A minibinder against the GntR-family regulator YhcF

The starting design was an 80-residue helical minibinder that set its second and third helices against YhcF, a DNA-binding transcriptional regulator from Eubacteriales. All structures and outcomes described here were computed, and none was measured in an experiment.

Target sequence: MEFRTDIPIYRQIATSIKEQIASGCLHPGDKLLSVREYSVFYEVSALTIQRAMQLLDREGVIHSQKGVGSFVKDGAGEIVKKDMVARLVKEFVTSMKNTGASKDEIMKLVEREAGEQEYDGT

Starting binder sequence: MEELSREEHIREFLKIYDEAERKGLGSEEIAFALYAVLQRYAAPSPAVKRELKRIILEALFARNRGDVAEAKRFLRSKLQ

Predicted starting complex, target first:
Amino acid sequence: MEFRTDIPIYRQIATSIKEQIASGCLHPGDKLLSVREYSVFYEVSALTIQRAMQLLDREGVIHSQKGVGSFVKDGAGEIVKKDMVARLVKEFVTSMKNTGASKDEIMKLVEREAGEQEYDGT
Amino acid sequence: MEELSREEHIREFLKIYDEAERKGLGSEEIAFALYAVLQRYAAPSPAVKRELKRIILEALFARNRGDVAEAKRFLRSKLQ
Repeated sequence: MEFRTDIPIYRQIATSIKEQIASGCLHPGDKLLSVREYSVFYEVSALTIQRAMQLLDREGVIHSQKGVGSFVKDGAGEIVKKDMVARLVKEFVTSMKNTGASKDEIMKLVEREAGEQEYDGT
Repeated sequence: MEELSREEHIREFLKIYDEAERKGLGSEEIAFALYAVLQRYAAPSPAVKRELKRIILEALFARNRGDVAEAKRFLRSKLQ
């Protein structure tokens, strides 16, 4: 599978599943695929899938019913949205710092862009 | 390795669901068969392969929510 080398694989799989929830591909109450199915699909060990599932459970995105499987929690959409926003902000700030931008420059650019989208320019 | 177009891959997926309907295959058997199509045939690009993997997941979820007919309806919608 196409994984980044700077982030643990199990975290990337958890993010991928969260993206499936955010996009509406996977709905609250839906049953997730089995560890074996995910292991084959993502081309990783069962242990790696189990770690991803444990992370999703700890984050309140899924819950497991013993002997039945794992399911998307009703509140997962809000948790996933919050996580995605936080990740986008972190990646943006990191990228801006890599160009040499200061905190003040970043804040000014964000303020301008947010105002521009809300009101057509001036 | 033989290359199939995006459309040809989706038609192979539909054949798997036709077989599953006939034989009463379980979720894991269907998933393994769908993945085997991706191992057997090359996609035209990495982007198409990623899309096909997404389509497989959505079809599996559609089947879990409903039945094989729901998964097939989803797959047919991706041919248009």

On binder helix 2, Ser27, Glu28, Ala31, Phe32 and Tyr35 lay along the target's stretch from Ser34 to Glu43. On helix 3, Leu57, Leu60 and Phe61 covered a largely nonpolar target surface that included Cys25, Leu26, Leu33 and Phe41. Salt bridges joined binder Glu28, Lys53 and Arg65 to target Arg36, Glu43 and Asp30, respectively. Each round mutated the best design so far, called the parent sequence, and was compared with it.

1. The first round combined p.Ala31Leu in helix 2 with p.Glu70Ala in helix 4. Binder Ala31 had rested against target Glu37, while Glu70 had no lasting target contact. Should the pair be adopted, the prediction ran, the target would be held about equally tightly. Leucine reached target Val40 as well as Glu37, without evident reward, and the parent sequence stood.

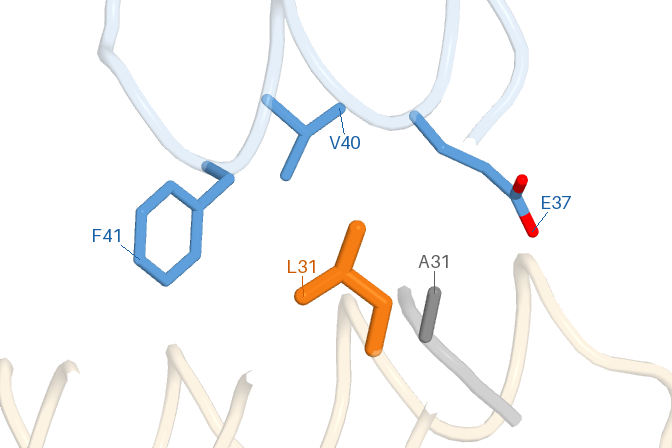
The p.Ala31Leu site with target Glu37, Val40 and Phe41, showing the old side chain in gray, the new one in orange and target residues in blue. Each close-up shows one of several predicted models, with close polar atoms joined by dashes; the text counts only contacts that most of the models share.

2. The mutation p.Asn64Met replaced a helix 3 asparagine that only grazed target Lys31 and Leu33. Against the parent sequence, predicted binding was weaker. Methionine settled against Lys31, but it lacked an amide able to pair with the nearby target backbone, which may have mattered more. Asparagine was retained.

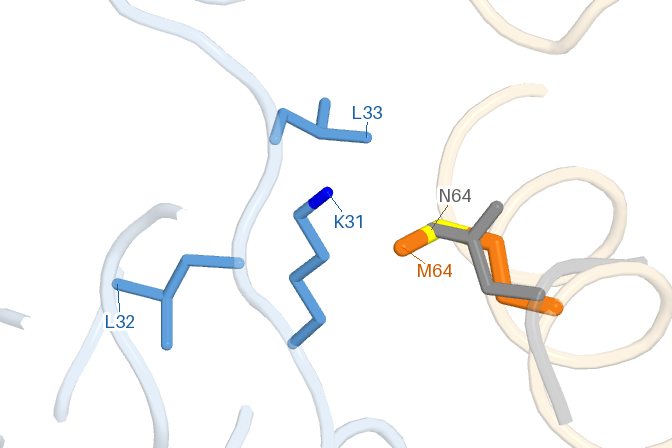
The p.Asn64Met site with target Lys31, Leu32 and Leu33.

3. In p.Val48Glu, a helix 3 valine with no persistent target contact became an acid. The predicted effect on affinity was beneficial, and the mutation entered the parent sequence. Glutamate made no persistent contact either, so the interface did not explain the gain. An effect on helix stability or overall charge was possible.

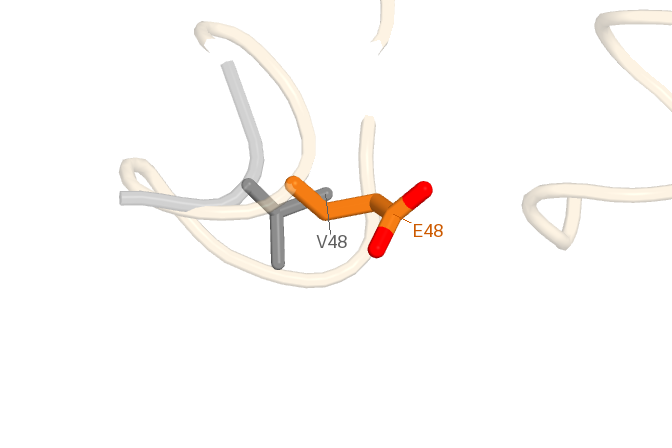
The p.Val48Glu site, with no target residue near enough to be drawn.

4. The mutation p.Leu57Arg altered a helix 3 leucine that lay against target Phe41. Modelled binding suffered severely, and leucine stayed. Arginine met target Gln20 but left the aromatic ring, suggesting a double cost from losing a hydrophobic contact and bringing a charge into nonpolar surroundings.

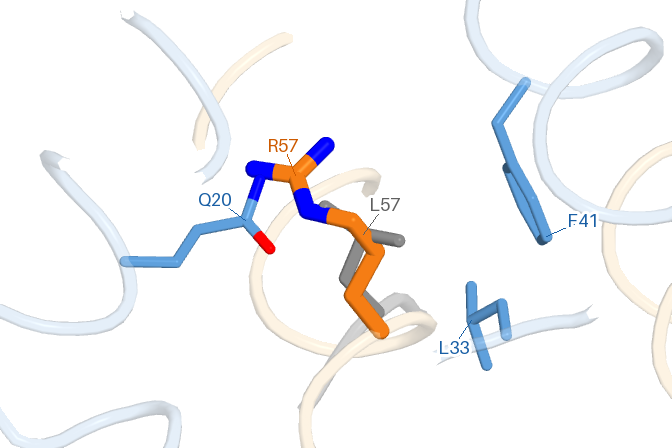
The p.Leu57Arg site with target Gln20, Leu33 and Phe41.

5. With p.Glu28Lys, a charge on helix 2 was reversed. The glutamate had hydrogen-bonded to target Ser34, touched Glu37 and formed a salt bridge with Arg36. Were this mutation adopted, the target was expected to be held far more weakly. Lysine kept only a contact with Arg36, probably turning attraction into repulsion, and was not carried forward.

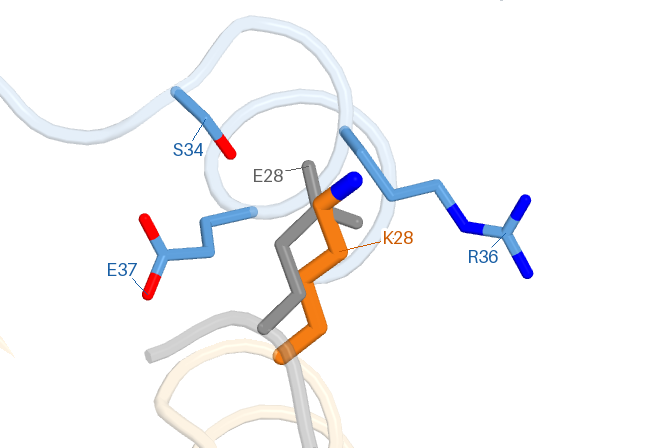
The p.Glu28Lys site with target Ser34, Arg36 and Glu37.

6. This round paired p.Tyr35Met with p.Arg54Gln. The tyrosine had leaned on target Val40 and hydrogen-bonded to Glu43, while the helix 3 arginine merely brushed target Ser23. Relative to the parent sequence, computed binding was stronger, and both mutations were kept. Methionine gave up the hydrogen bond and lay across target Val40 and Phe41, while glutamine scarcely reached target Cys25. Binder Ile56 also gained contact with Phe41, though binder Glu28 lost its bond to target Ser34. A flexible nonpolar chain plausibly suited this patch, but neither mutation was tested alone.

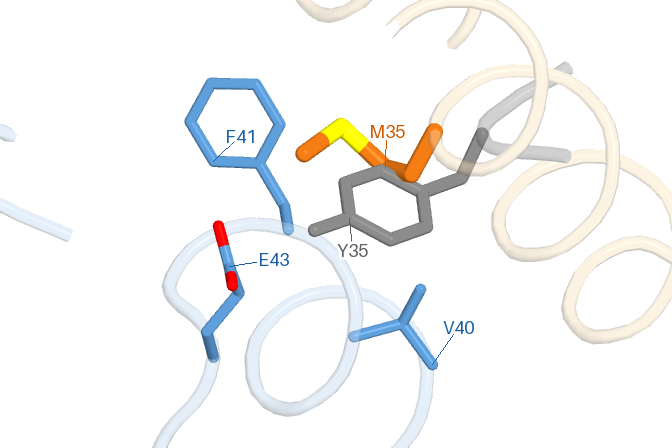
The p.Tyr35Met site with target Val40, Phe41 and Glu43.

7. The mutations p.Leu57Gln and p.Glu58Phe changed neighbors on helix 3. The leucine had touched target Gln20 and Phe41, and the glutamate target Cys25. The expected effect on affinity was strongly detrimental, and neither was kept. Glutamine hydrogen-bonded to Gln20 and stayed beside Phe41, and phenylalanine still met Cys25, but binder Lys53 lost its contact with Phe41. Burying a polar amide may have cost more than the hydrogen bond returned, although the two mutations could not be separated.

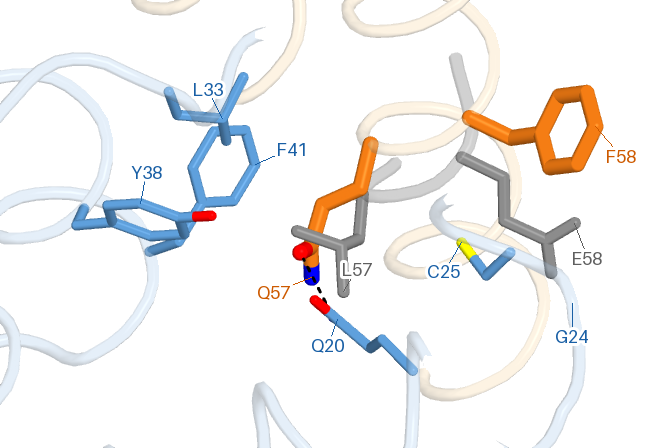
The p.Leu57Gln and p.Glu58Phe sites with target residues including Gln20, Cys25 and Phe41.

8. Next came p.Met35Ile with p.Arg65Thr. The methionine had covered target Val40 and Phe41, while the helix 3 arginine formed a salt bridge with target Asp30 and a hydrogen bond to the Cys25 backbone. With this pair, predicted binding suffered, and the parent sequence stood. Isoleucine preserved the nonpolar contacts, whereas the short threonine made no steady contact. Loss of arginine's polar interactions was the likelier cause, though it was not isolated.

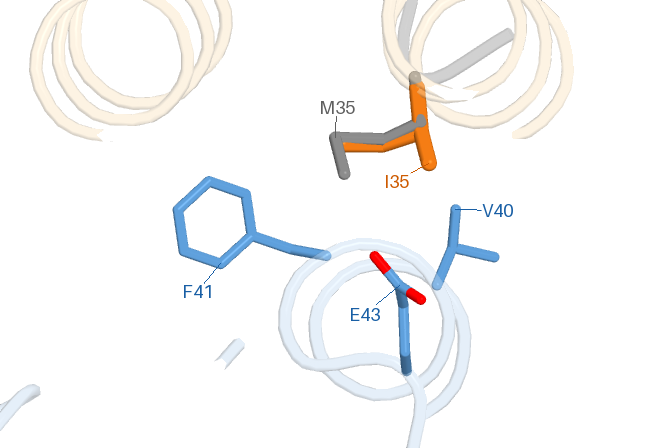
The p.Met35Ile site with target Val40, Phe41 and Glu43.

9. The mutation p.Phe61Tyr added a hydroxyl to a helix 3 ring seated among target Cys25, Leu26 and Leu33. Should it be adopted, the model indicated, the target would be held more tightly. Tyrosine preserved those contacts and added hydrogen bonds to target Gln20 and Tyr38. The hydroxyl apparently found polar partners without unseating the ring, and the mutation joined the parent sequence.

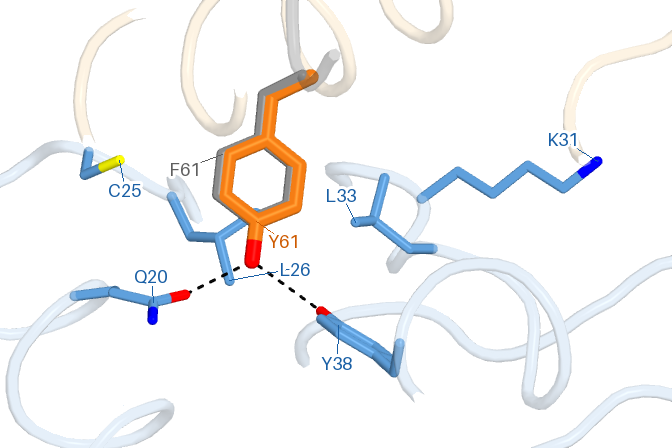
The p.Phe61Tyr site with target residues including Gln20, Cys25, Leu26, Leu33 and Tyr38.

10. In p.Met35Leu, the methionine over target Val40 and Phe41 gave way to a branched chain of similar size. Against the parent sequence, predicted binding was roughly equivalent. Leucine covered the same residues, suggesting that the patch called for nonpolar bulk more than for sulfur in particular. Methionine remained.

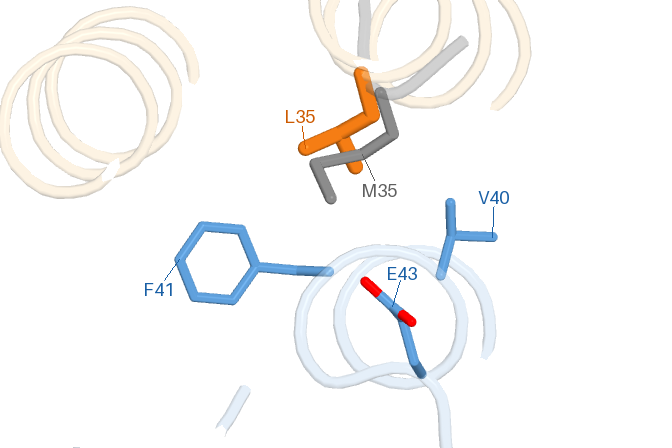
The p.Met35Leu site with target Val40, Phe41 and Glu43.

11. The mutation p.Glu28Tyr replaced a glutamate that by then simply rested against target Arg36. No appreciable effect on affinity was expected, and glutamate stayed. The ring touched Arg36 and extended to target Val40. Together with round 5, this suggested that avoiding a positive charge here mattered more than supplying a negative one.

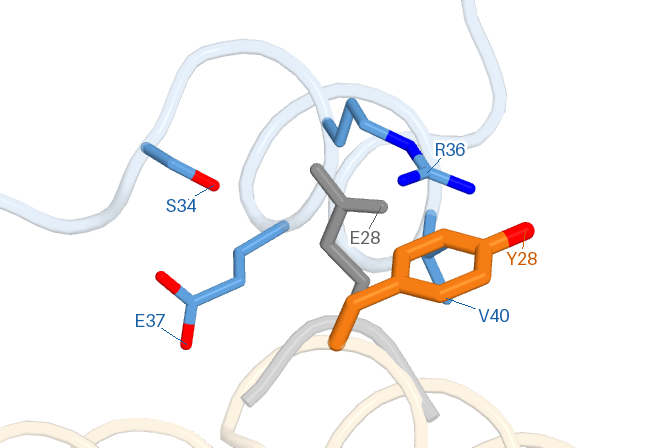
The p.Glu28Tyr site with target Ser34, Arg36, Glu37 and Val40.

12. With p.Leu60Ala, a helix 3 side chain touching target Leu33 was cut to a methyl group. Modelled binding was essentially unaffected, and the parent sequence stood. Alanine still met Leu33 and also reached target Phe41, as did binder Ala31 and Leu34, while some other contacts lapsed. The interface may have resettled enough to offset the lost bulk.

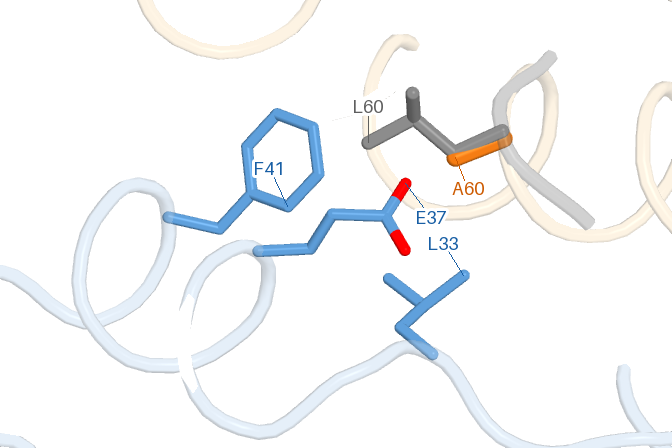
The p.Leu60Ala site with target Leu33, Glu37 and Phe41.

13. The mutation p.Leu57Lys replaced the leucine adjoining target Gln20 and Phe41. Were it adopted, the target was predicted to be held far more weakly. Lysine touched the same residues, so contacts alone did not explain the loss. As with arginine, the likely cost lay in stripping water from a charged group. Leucine was retained.

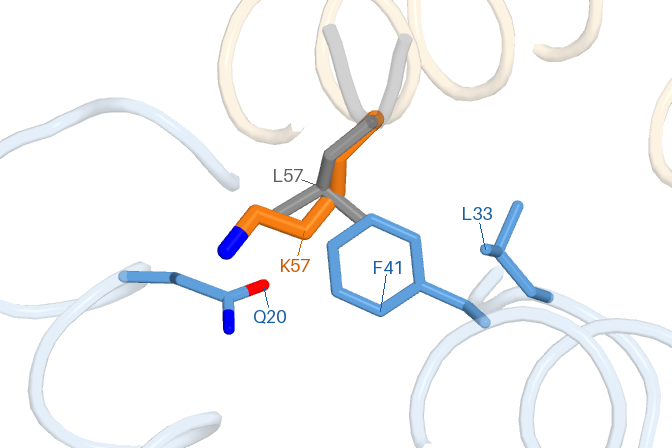
The p.Leu57Lys site with target Gln20, Leu33 and Phe41.

14. In p.Glu58Leu, the acid lying against target Cys25 became a hydrocarbon. Compared with the parent sequence, computed binding was about equivalent. Leucine kept the contact with Cys25 while binder Tyr61 lost its own, so any benefit may have been offset. The mutation was not carried forward.

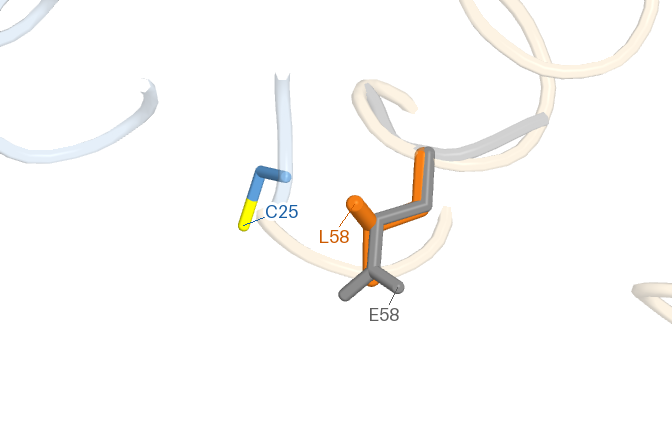
The p.Glu58Leu site with target Cys25.

15. The mutation p.Glu58Ile exchanged the same glutamate beside target Cys25 for a beta-branched residue. Little or no effect on affinity was expected, and glutamate again remained. Isoleucine touched Cys25 with no contact changes elsewhere, implying that this site neither required an acid nor rewarded greater hydrophobicity.

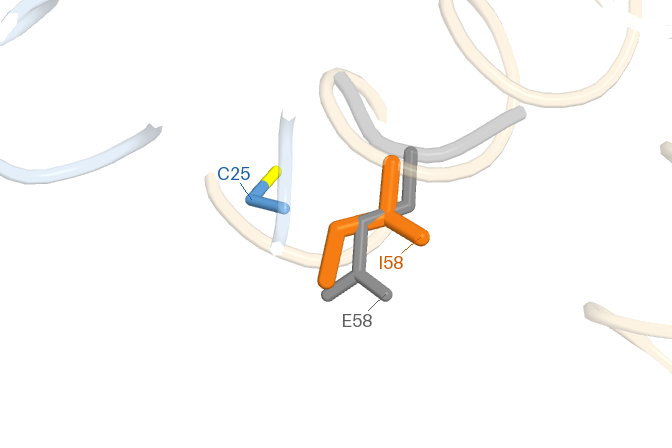
The p.Glu58Ile site with target Cys25.

16. This round joined p.Met35Ser to p.Glu58Lys. The methionine had spanned target Val40 and Phe41, and the glutamate had touched target Cys25. With these mutations, predicted binding suffered greatly, and both were discarded. Serine left Phe41 and hardly reached Val40, while lysine stayed against Cys25. Uncovering the nonpolar patch was a plausible cause, though the charge reversal could also have contributed.

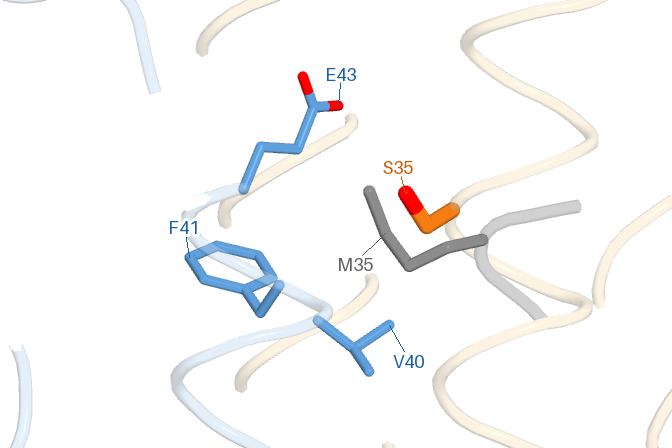
The p.Met35Ser site with target Val40, Phe41 and Glu43.

17. Here p.Glu28Tyr returned alongside p.Tyr61Val. Binder Glu28 had touched target Arg36, while binder Tyr61 sat among target Cys25, Leu26 and Leu33 and hydrogen-bonded to Gln20 and Tyr38. Should both be adopted, the target was expected to be held more weakly. The new tyrosine again met target Arg36 and Val40, but valine kept only Leu26 and Leu33. Since p.Glu28Tyr alone had been neutral, the loss probably came from removing the ring and hydroxyl at position 61. The parent sequence stood.

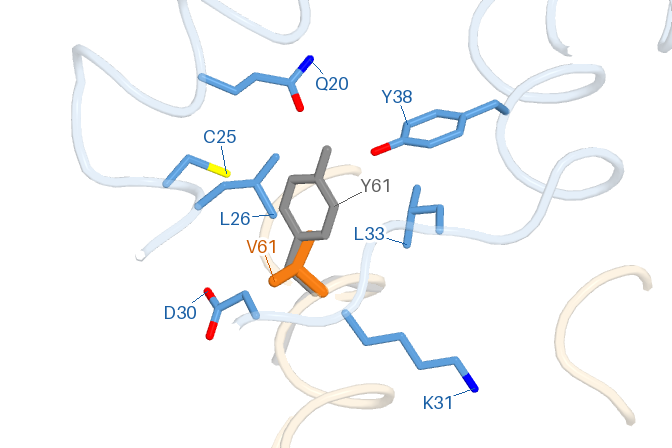
The p.Tyr61Val site with target residues including Gln20, Cys25, Leu26, Leu33 and Tyr38.

18. The mutation p.Leu57Ile substituted an isomer for the leucine touching target Gln20 and Phe41. Against the parent sequence, modelled binding was much the same, and leucine stayed. Isoleucine held on to Phe41 and exchanged Gln20 for target Leu33. Nonpolar character seemed to matter more here than exact branching.

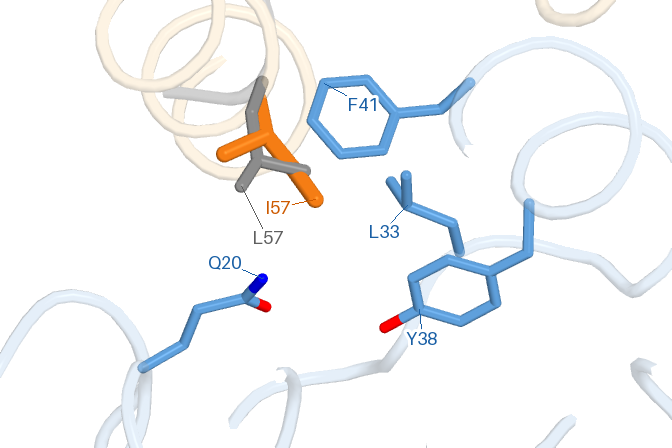
The p.Leu57Ile site with target Gln20, Leu33, Tyr38 and Phe41.

19. The mutations p.Ala31Arg and p.Gln54Phe were made together. The alanine had nestled against target Glu37 and Val40, and the glutamine had skimmed target Cys25. The predicted effect on affinity was strongly detrimental, and neither was kept. Arginine touched Glu37 but came close to the like charge of target Arg36, while phenylalanine met target Met1. Binder Asn64 also lost a hydrogen bond to the backbone of target Lys31. Repulsion and crowding at position 31 offered a likely explanation, but a contribution from the phenylalanine could not be excluded.

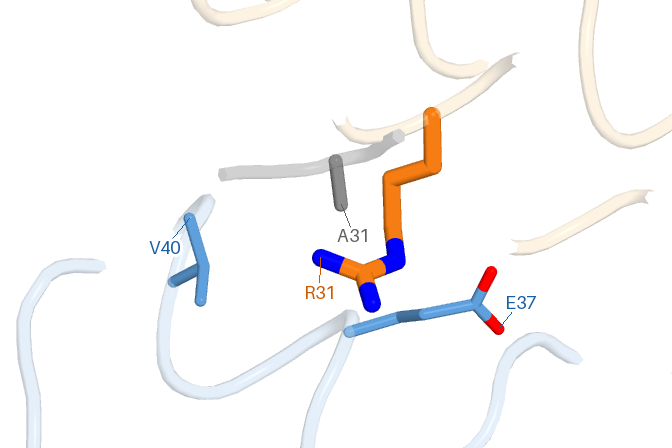
The p.Ala31Arg site with target Glu37 and Val40.

The best design was the parent sequence established in round 9, carrying p.Tyr35Met, p.Val48Glu, p.Arg54Gln and p.Phe61Tyr. Its predicted binding was far better than that of the starting design, and its interface was modelled with confidence.

Final binder sequence: MEELSREEHIREFLKIYDEAERKGLGSEEIAFALMAVLQRYAAPSPAEKRELKQIILEALYARNRGDVAEAKRFLRSKLQ

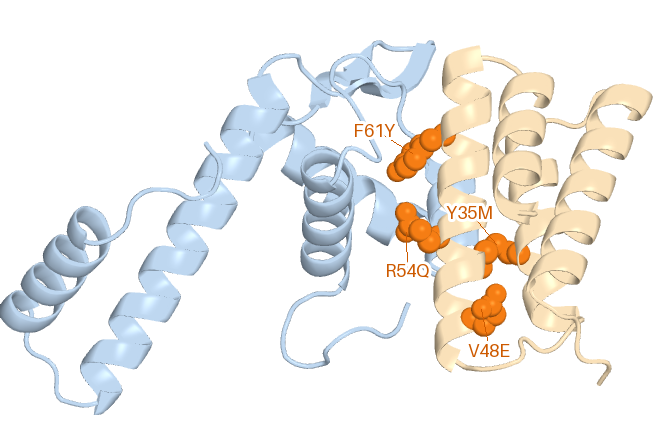
The whole final complex, with the target in pale blue, the binder in pale orange and side chains that differ from the start as orange spheres.

The predictions favored a nonpolar center with polar interactions around it. Binder position 57 called for leucine or isoleucine against target Phe41, and position 35 for methionine or leucine over target Val40 and Phe41. Position 61 did best with tyrosine, its ring on target Cys25, Leu26 and Leu33 and its hydroxyl bonded to Gln20 and Tyr38. Around these, the favored design kept binder Asn64 for the backbone of target Lys31 and Leu32, and binder Arg65 for target Asp30 and the Cys25 backbone. Binder Lys53 paired with target Glu43 but was never varied, and binder Glu48 helped without any steady contact.

The models tolerated leucine or isoleucine at binder position 58, alanine at 60, tyrosine at 28 and, in a paired mutation, leucine at 31. They most clearly disfavored positive charge at position 57, or at position 28 beside target Arg36, and they also disfavored methionine at 64 and valine at 61. On the less certain evidence of paired mutations, they argued against arginine at 31, serine at 35, glutamine at 57 and threonine at 65.